Interviewer: A phenylalanine on a target helix sits ringed by nanobody side chains. It belongs to a Cytophagales response regulator with CheY-like receiver, AAA-type ATPase and DNA-binding domains.

The target sequence, possibly a single domain: MRKRVLIVEDDYFVRTLLNFLLKEQFEVVTVENGHKGLIWMDKGNLPDLILSDIDMPQLDGFDLLNHLKRSGYYRDIPVIMLTGFDDSATKDRCMTAGAAGCLTKPFNPPDLLKAINLVIDNHKQSVADA

The starting nanobody: QVQLQESGGGLVQAGGSLRLSCAASGSISSIFLMGWYRQAPGKEREFVAGIEIDGTTQYADSVKGRFTISRDNAKNTVYLQMNSLKPEDTAVYYCAVLAFTYTPGSGKPLGAVIYWGQGTQVTVSS

The predicted pose of the binder on its target:
């Protein structure tokens, strides 16, 4: 059974690239911002992983992550953050906020797939132990 | 291995029109997205319009209804028809192409690269 990845990304090229790279292994859903992502989930949809851009208008990636972590229903969904900044402060902020990972754009397609699979596999093992 | 040649920028009065062109050459069989971004002074580069090889289009909300993207697959050229131009459209416009890299004879891409044009200035005066 294929795992479902929700992609939250406002840039057209990045969103389309991510969909293309992931659609062979995953069921992919894309949205242009965090608000649309929340609407999609509130309709009864539950992803196995969220891949979210940090810098988005209105509801940014940290706002989205904080909202998910406050929900008893959503807080266990792993979130990988995408950033345009390659610095330790941004990565530390992602991990302190509870992200499962943080990737810098532009990213290498094999490295992206490896990170997603690692996070899903670790989350799957944690759930199976329960 | 994709080269981009842009043309069509310039100075135009508000309410006027311009048509941008971007011709792609080189390893063009690996292209799956073509489009336009723009960067105004003091702002980040932003998406304007994009077109997939199957003709599917996407527009930024700020240009919907005024700009039209199109593609001539035989010429490997993307066009941006810009109508009802406003001073706020003043920017350097960049052609962008997303292409895969792969080894000849391989069915799997090794990577993806965004190629950028040099940019063309569009200035809309009041």
């Amino acid at each position: 059974m294929r795992k479902r990845v929700l992609i939250v990304e406002d840039d057209y090229f990045v969103r389309t690239l991510l969909n293309f790279l992931l659609k062979e292994q995953f069921e992919v859903v894309t949205v242009e911002n965090g608000h649309k992502g929340l609407i999609w989930m509130d309709k009864g949809n539950l992803p196995d992983l969220i891949l979210s851009d940090i810098d988005m208008p209105q509801l940014d990636g940290f706002d989205l992550l904080n909202h998910l972590k406050r929900s008893g229903y959503y807080r266990d969904i792993p979130v990988i953050m995408l950033t345009g900044f390659d610095d330790s402060a941004t990565k530390d902020r992602c991990m302190t906020a509870g992200a499962a990972g943080c990737l810098t754009k532009p990213f290498n397609p094999p490295d992206l797939l490896k990170a997603i699979n690692l996070v899903i596999d670790n989350h799957k093992q944690s759930v199976a132990d329960a | 291995q994709v080269q981009l040649q842009e043309s069509g920028g310039g100075l135009v009065q508000a309410g006027g029109s311009l048509r941008l062109s971007c011709a792609a050459s080189g390893s063009i069989s690996s292209i799956f997205l073509m489009g336009w971004y723009r960067q105004a002074p003091g702002k980040e580069r932003e998406f304007v319009a994009g077109i997939e090889i199957d003709g599917t289009t996407q527009y930024a909300d700020s240009v919907k209804g005024r700009f039209t993207i199109s593609r001539d697959n035989a010429k490997n050229t993307v066009y941006l028809q810009m109508n009802s131009l406003k001073p706020e459209d003043t920017a350097v416009y960049y052609c962008a192409v997303l292409a895969f890299t792969y080894t000849p004879g391989s069915g799997k891409p090794l990577g993806a690269v965004i190629y950028w044009g040099q940019g063309t200035q569009v200035t809309v005066s009041s």

How do they meet?

Designer: That residue is F13, numbering each chain sequentially rather than by antibody convention. Binder L33, Y37, A96, L98 and I114 surround it, and the site extends to target D11, Y12, T16, L17 and F20. Every structure and binding effect here is a model's prediction, untested by assay.

Interviewer: What does G50S/L98Y do to the binder?

Designer: Computed binding goes down sharply, and no reliable pose emerges. L98 in CDR3 rests against target F13 and L17, where tyrosine may be too bulky, though G50S could also contribute.

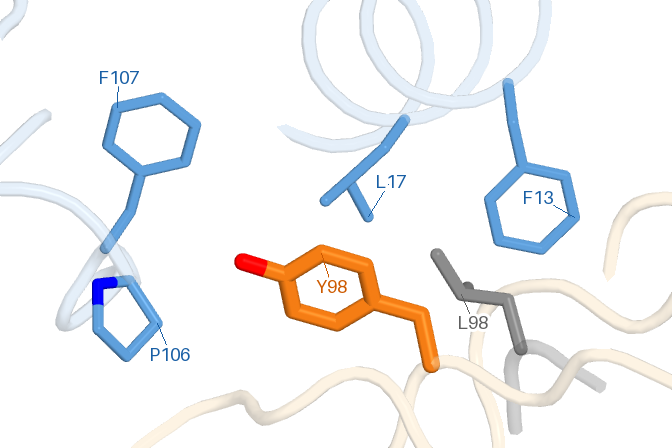
L98Y near target F13, L17, P106 and F107, with the old side chain gray, the new one orange and target residues blue. These views use one predicted model apiece and draw its polar contacts as dashes; the text follows the consensus of the predictions, so the two can differ.

Interviewer: And L33Q alone?

Designer: It is predicted to bind far worse. This CDR1 leucine touches target Y12, F13 and T16, while the glutamine design has no dependable placement. A polar amide probably suits that largely nonpolar patch poorly.

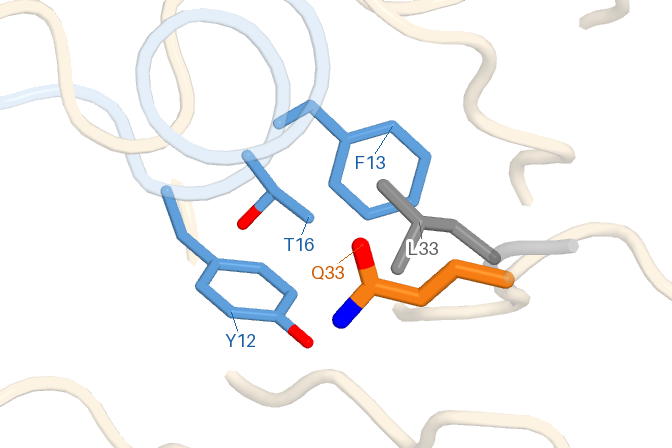
L33Q laid onto the earlier pose, beside target Y12, F13 and T16.

Interviewer: What about L110I in CDR3?

Designer: Computed binding goes up greatly, making this the best design so far. Leucine only grazes target P110, whereas isoleucine makes a backbone hydrogen bond to target N108. Binder Q58 also gains a hydrogen bond to target R15. Branching nearer the backbone may help position the loop.

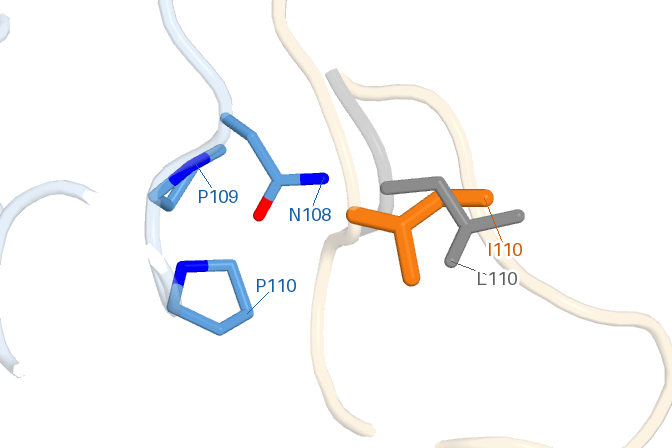
L110I near target N108, P109 and P110, with the old binder laid onto the new pose.

Interviewer: Building on that, I51R/Q58M/P109I?

Designer: That design is predicted to bind worse. Binder I109 settles against the target's P109, but R51 finds no lasting partner. M58 still touches target Y12 while losing the hydrogen bond to R15, which may explain the decline.

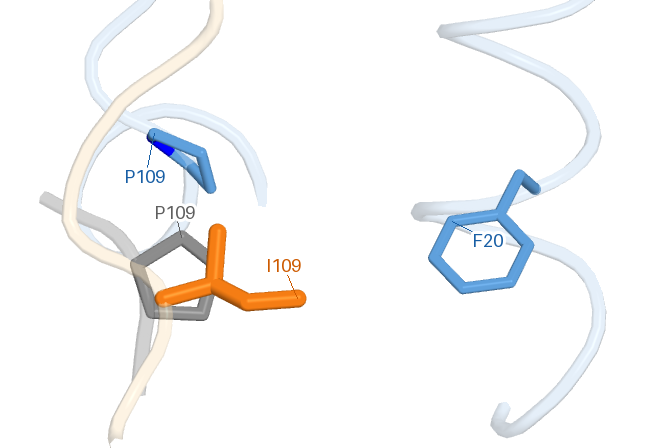
Binder P109I beside target F20 and P109.

Interviewer: How does G50M/A96N/F100P fare?

Designer: It is computed to be highly unfavorable, with no trustworthy pose. Binder A96 normally meets target F13, and F100 covers target L17 and F20. Asparagine adds polarity and proline constrains the backbone, but neither can be separated from G50M.

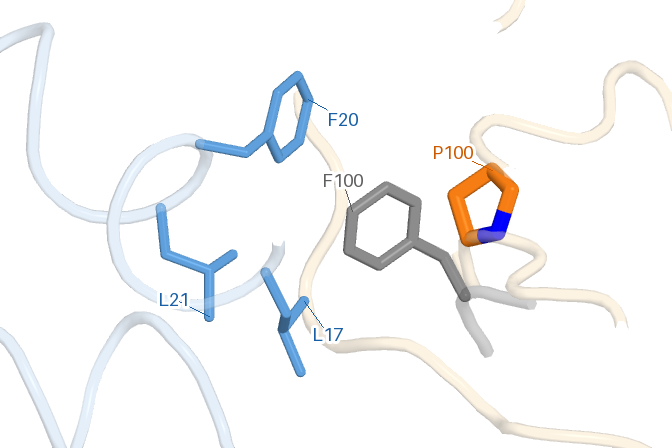
F100P with target L17, F20 and L21.

Interviewer: And F32M/I51W/A112Q?

Designer: Computed binding goes down. M32 adds target L17 to its neighbors, W51 hardly reaches target Y12, and Q112 hydrogen-bonds to the backbone of target F107. Binder E52 gains a bond to Y12 while Q58 loses its bond to R15. With so much gained, the contacts don't clearly explain the result.

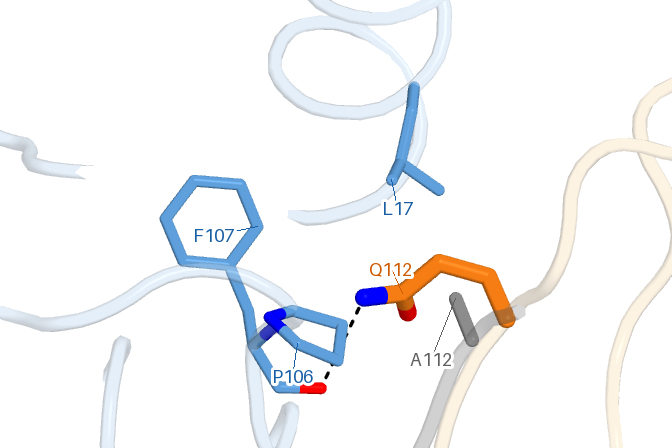
A112Q with target L17, P106 and F107.

Interviewer: What happens with Q58G/F100L?

Designer: It is predicted to bind better, and both replacements join L110I. G58 trades glutamine's contacts for a backbone hydrogen bond to target Y12. L100 keeps target F20 but releases L17. Binder P109 now reaches target L21, while I114 eases off F13. Smaller side chains may let the loops resettle, though either replacement could be responsible.

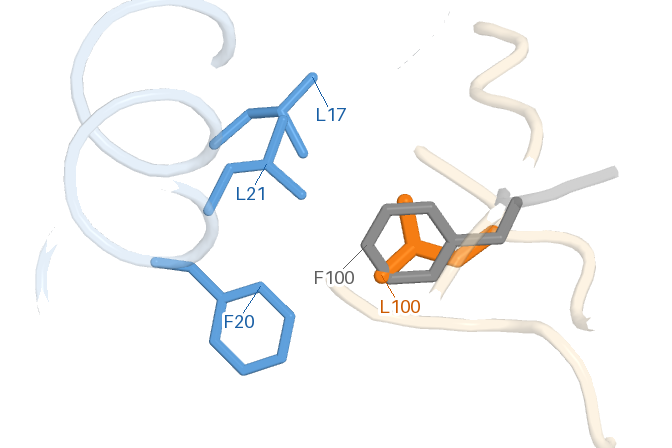
F100L with target L17, F20 and L21.

Interviewer: From there, F32S/L98M/G111A?

Designer: Computed binding drops steeply. M98 retains target F13 and L17, and A111 stays peripheral, but S32 gives up the phenylalanine's hold on target T16 and F20. Losing that ring is the likeliest cause.

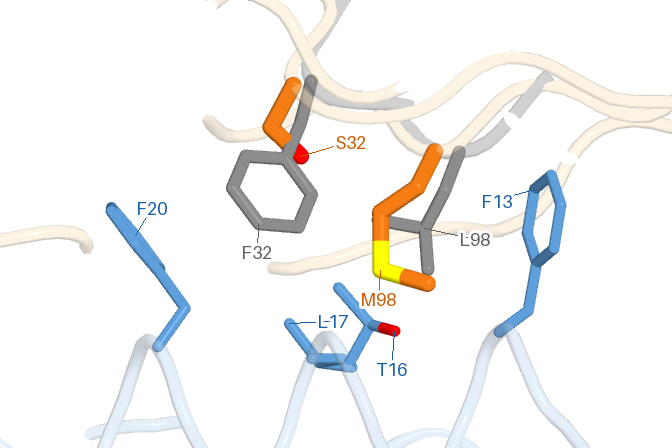
L98M and F32S with target F13, T16, L17 and F20.

Interviewer: What about T57A/L98H/P109L?

Designer: This design is predicted to bind much worse. A57 remains marginal, and binder L109 keeps the target's P109 but loses L21. H98 still meets target F13 and L17, though its polar ring probably matches them less well than leucine.

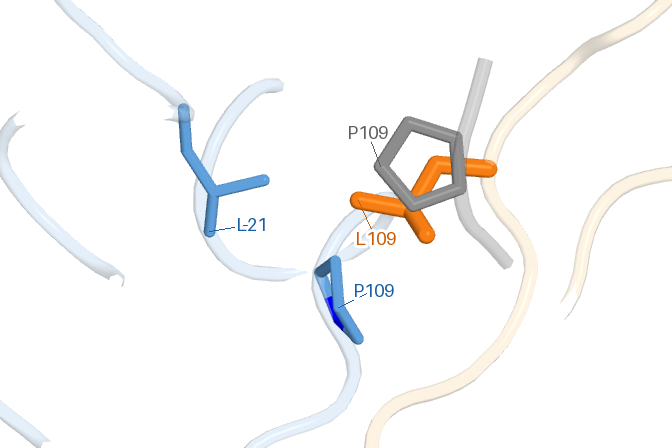
Binder P109L with target L21 and P109.

Interviewer: And L33Q/T57S/L98I?

Designer: It is computed to be strongly unfavorable, and its placement is uncertain. Both leucines beside target F13 change. L33Q is damaging alone in the starting design, so this says little about its companions.

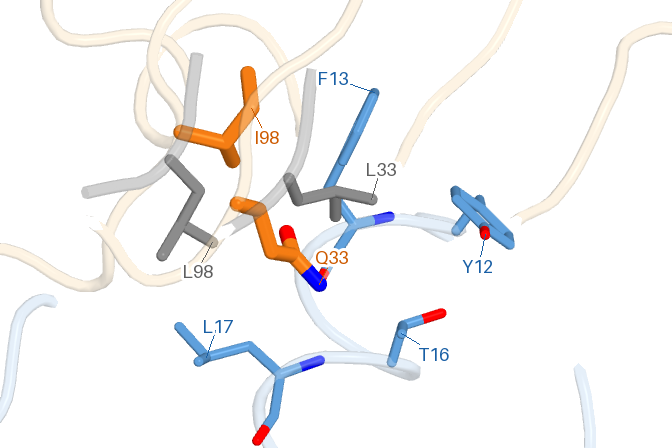
L33Q and L98I with target Y12, F13, T16 and L17.

Interviewer: How about L100Y/P109A?

Designer: Computed binding goes far down. Y100 leaves target F20 for target L21 and P109, the surface that the binder's proline covers and its alanine replacement vacates. Binder F32 also loses target T16. The larger ring may disrupt how the loops share this surface.

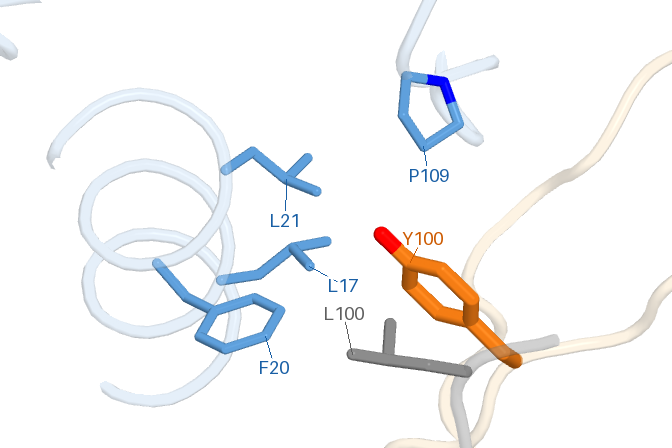
L100Y with target L17, F20, L21 and P109.

Interviewer: What does F32W/P109V/I114R do?

Designer: It is computed to be favorable and becomes the best design so far. W32 keeps target T16 and F20 and adds L17, while V109 preserves proline's contacts. Where I114 merely brushes target F13, arginine lies against it and forms a salt bridge with target D11. Binder Y37 gains a hydrogen bond to F13's backbone. Both the broader ring and the charge pairing plausibly help, but neither is isolated.

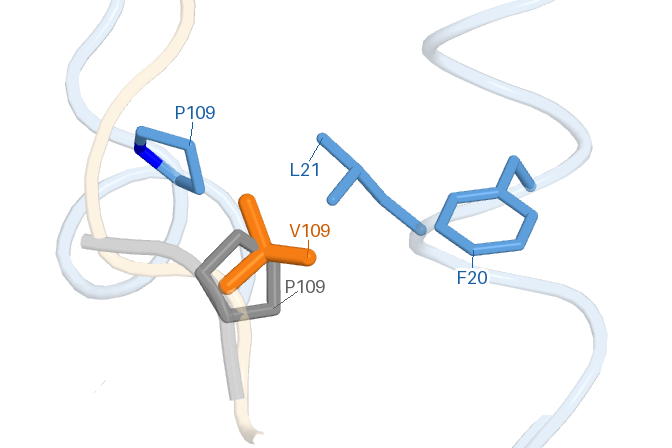
Binder P109V with target F20, L21 and P109.

Interviewer: On that background, I110Q/G111L?

Designer: It is predicted to bind far worse. Q110 loses target P110, and L111 moves against target F13 and T16 as the pose shifts. Binder W32, L33 and Y37 lose their respective interactions with L17, F13 and D11. New contacts appear, including binder K64 pairing with target E32, though near the like charge of target K36. The original pose may lack room for leucine.

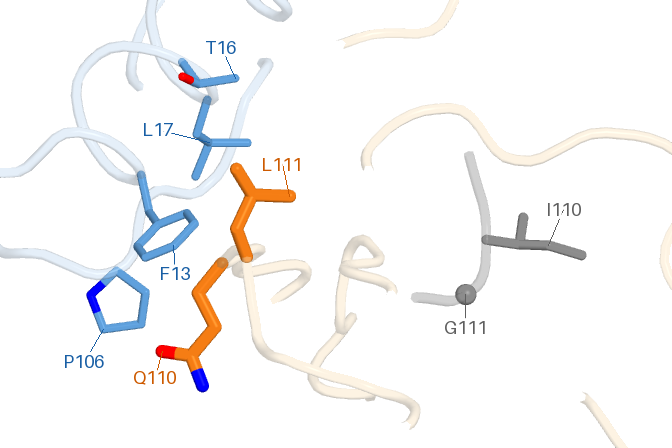
I110Q and G111L near target F13, T16, L17 and P106, with the old binder laid onto the new pose.

Interviewer: And G35D/G50N/L98I?

Designer: Computed binding falls heavily, leaving no credible pose. The binder's glycines lie just beside target F13 and Y12, perhaps without space for polar side chains, and isoleucine reshapes a residue that meets F13 and L17. Their separate effects are unknown.

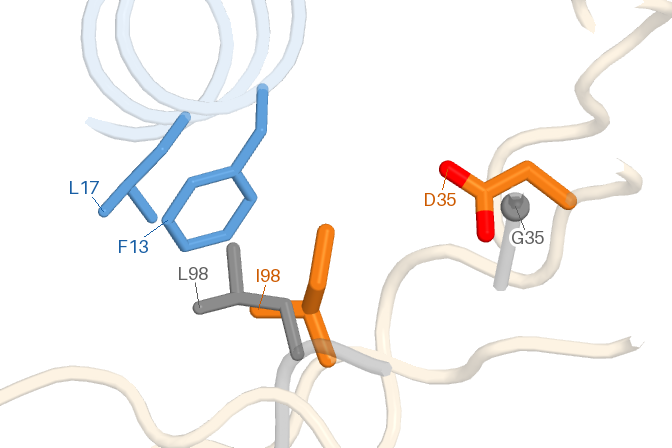
L98I and G35D with target F13 and L17.

Interviewer: What about G35P/G58Y/I110F?

Designer: That is computed to be very unfavorable, again without a settled pose. Replacing glycines near target F13 and Y12 may strain the backbone, and phenylalanine may fit target P110 less well than isoleucine.

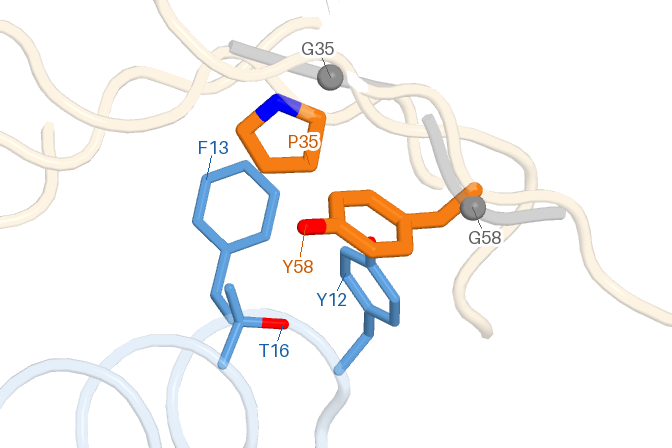
G58Y and G35P laid onto the earlier pose, beside target Y12, F13 and T16.

Interviewer: Which design is best overall?

Designer: The one carrying F32W/Q58G/F100L/P109V/L110I/I114R. It is predicted to bind far better than the start, with a confidently modelled interface.

Its sequence: QVQLQESGGGLVQAGGSLRLSCAASGSISSIWLMGWYRQAPGKEREFVAGIEIDGTTGYADSVKGRFTISRDNAKNTVYLQMNSLKPEDTAVYYCAVLALTYTPGSGKVIGAVRYWGQGTQVTVSS

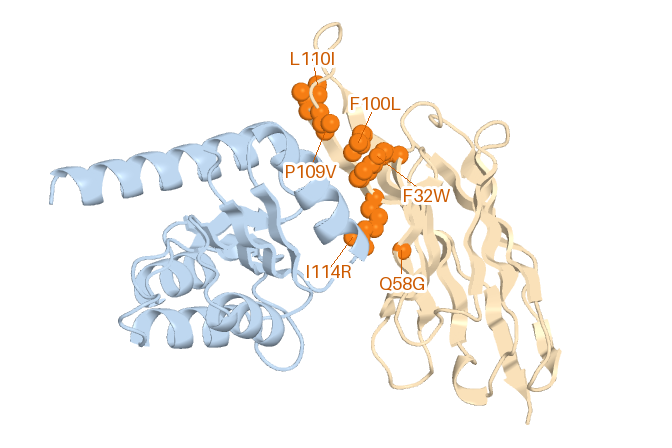
The final complex, with the target pale blue, the binder pale orange and side chains differing from the start as orange spheres.

Interviewer: So what does this target want from a binder?

Designer: The predictions favor nonpolar cover over target F13, T16, L17 and F20: leucines at binder positions 33, 98 and 100, a large aromatic at 32, and alanines at 96 and 112. Around that core, binder F47 meets target Y12, while Y37 and R114 offer target D11 a hydrogen bond and a positive charge. Valine or proline at binder 109 covers target L21 and P109, and isoleucine at 110 is the only gain traced to a single replacement.

They disfavor glutamine at binder 33. Less certainly, since these replacements come in combinations, they argue against shrinking 32, replacing L98, putting proline or tyrosine at 100, or enlarging the glycines at 35, 50 and 111.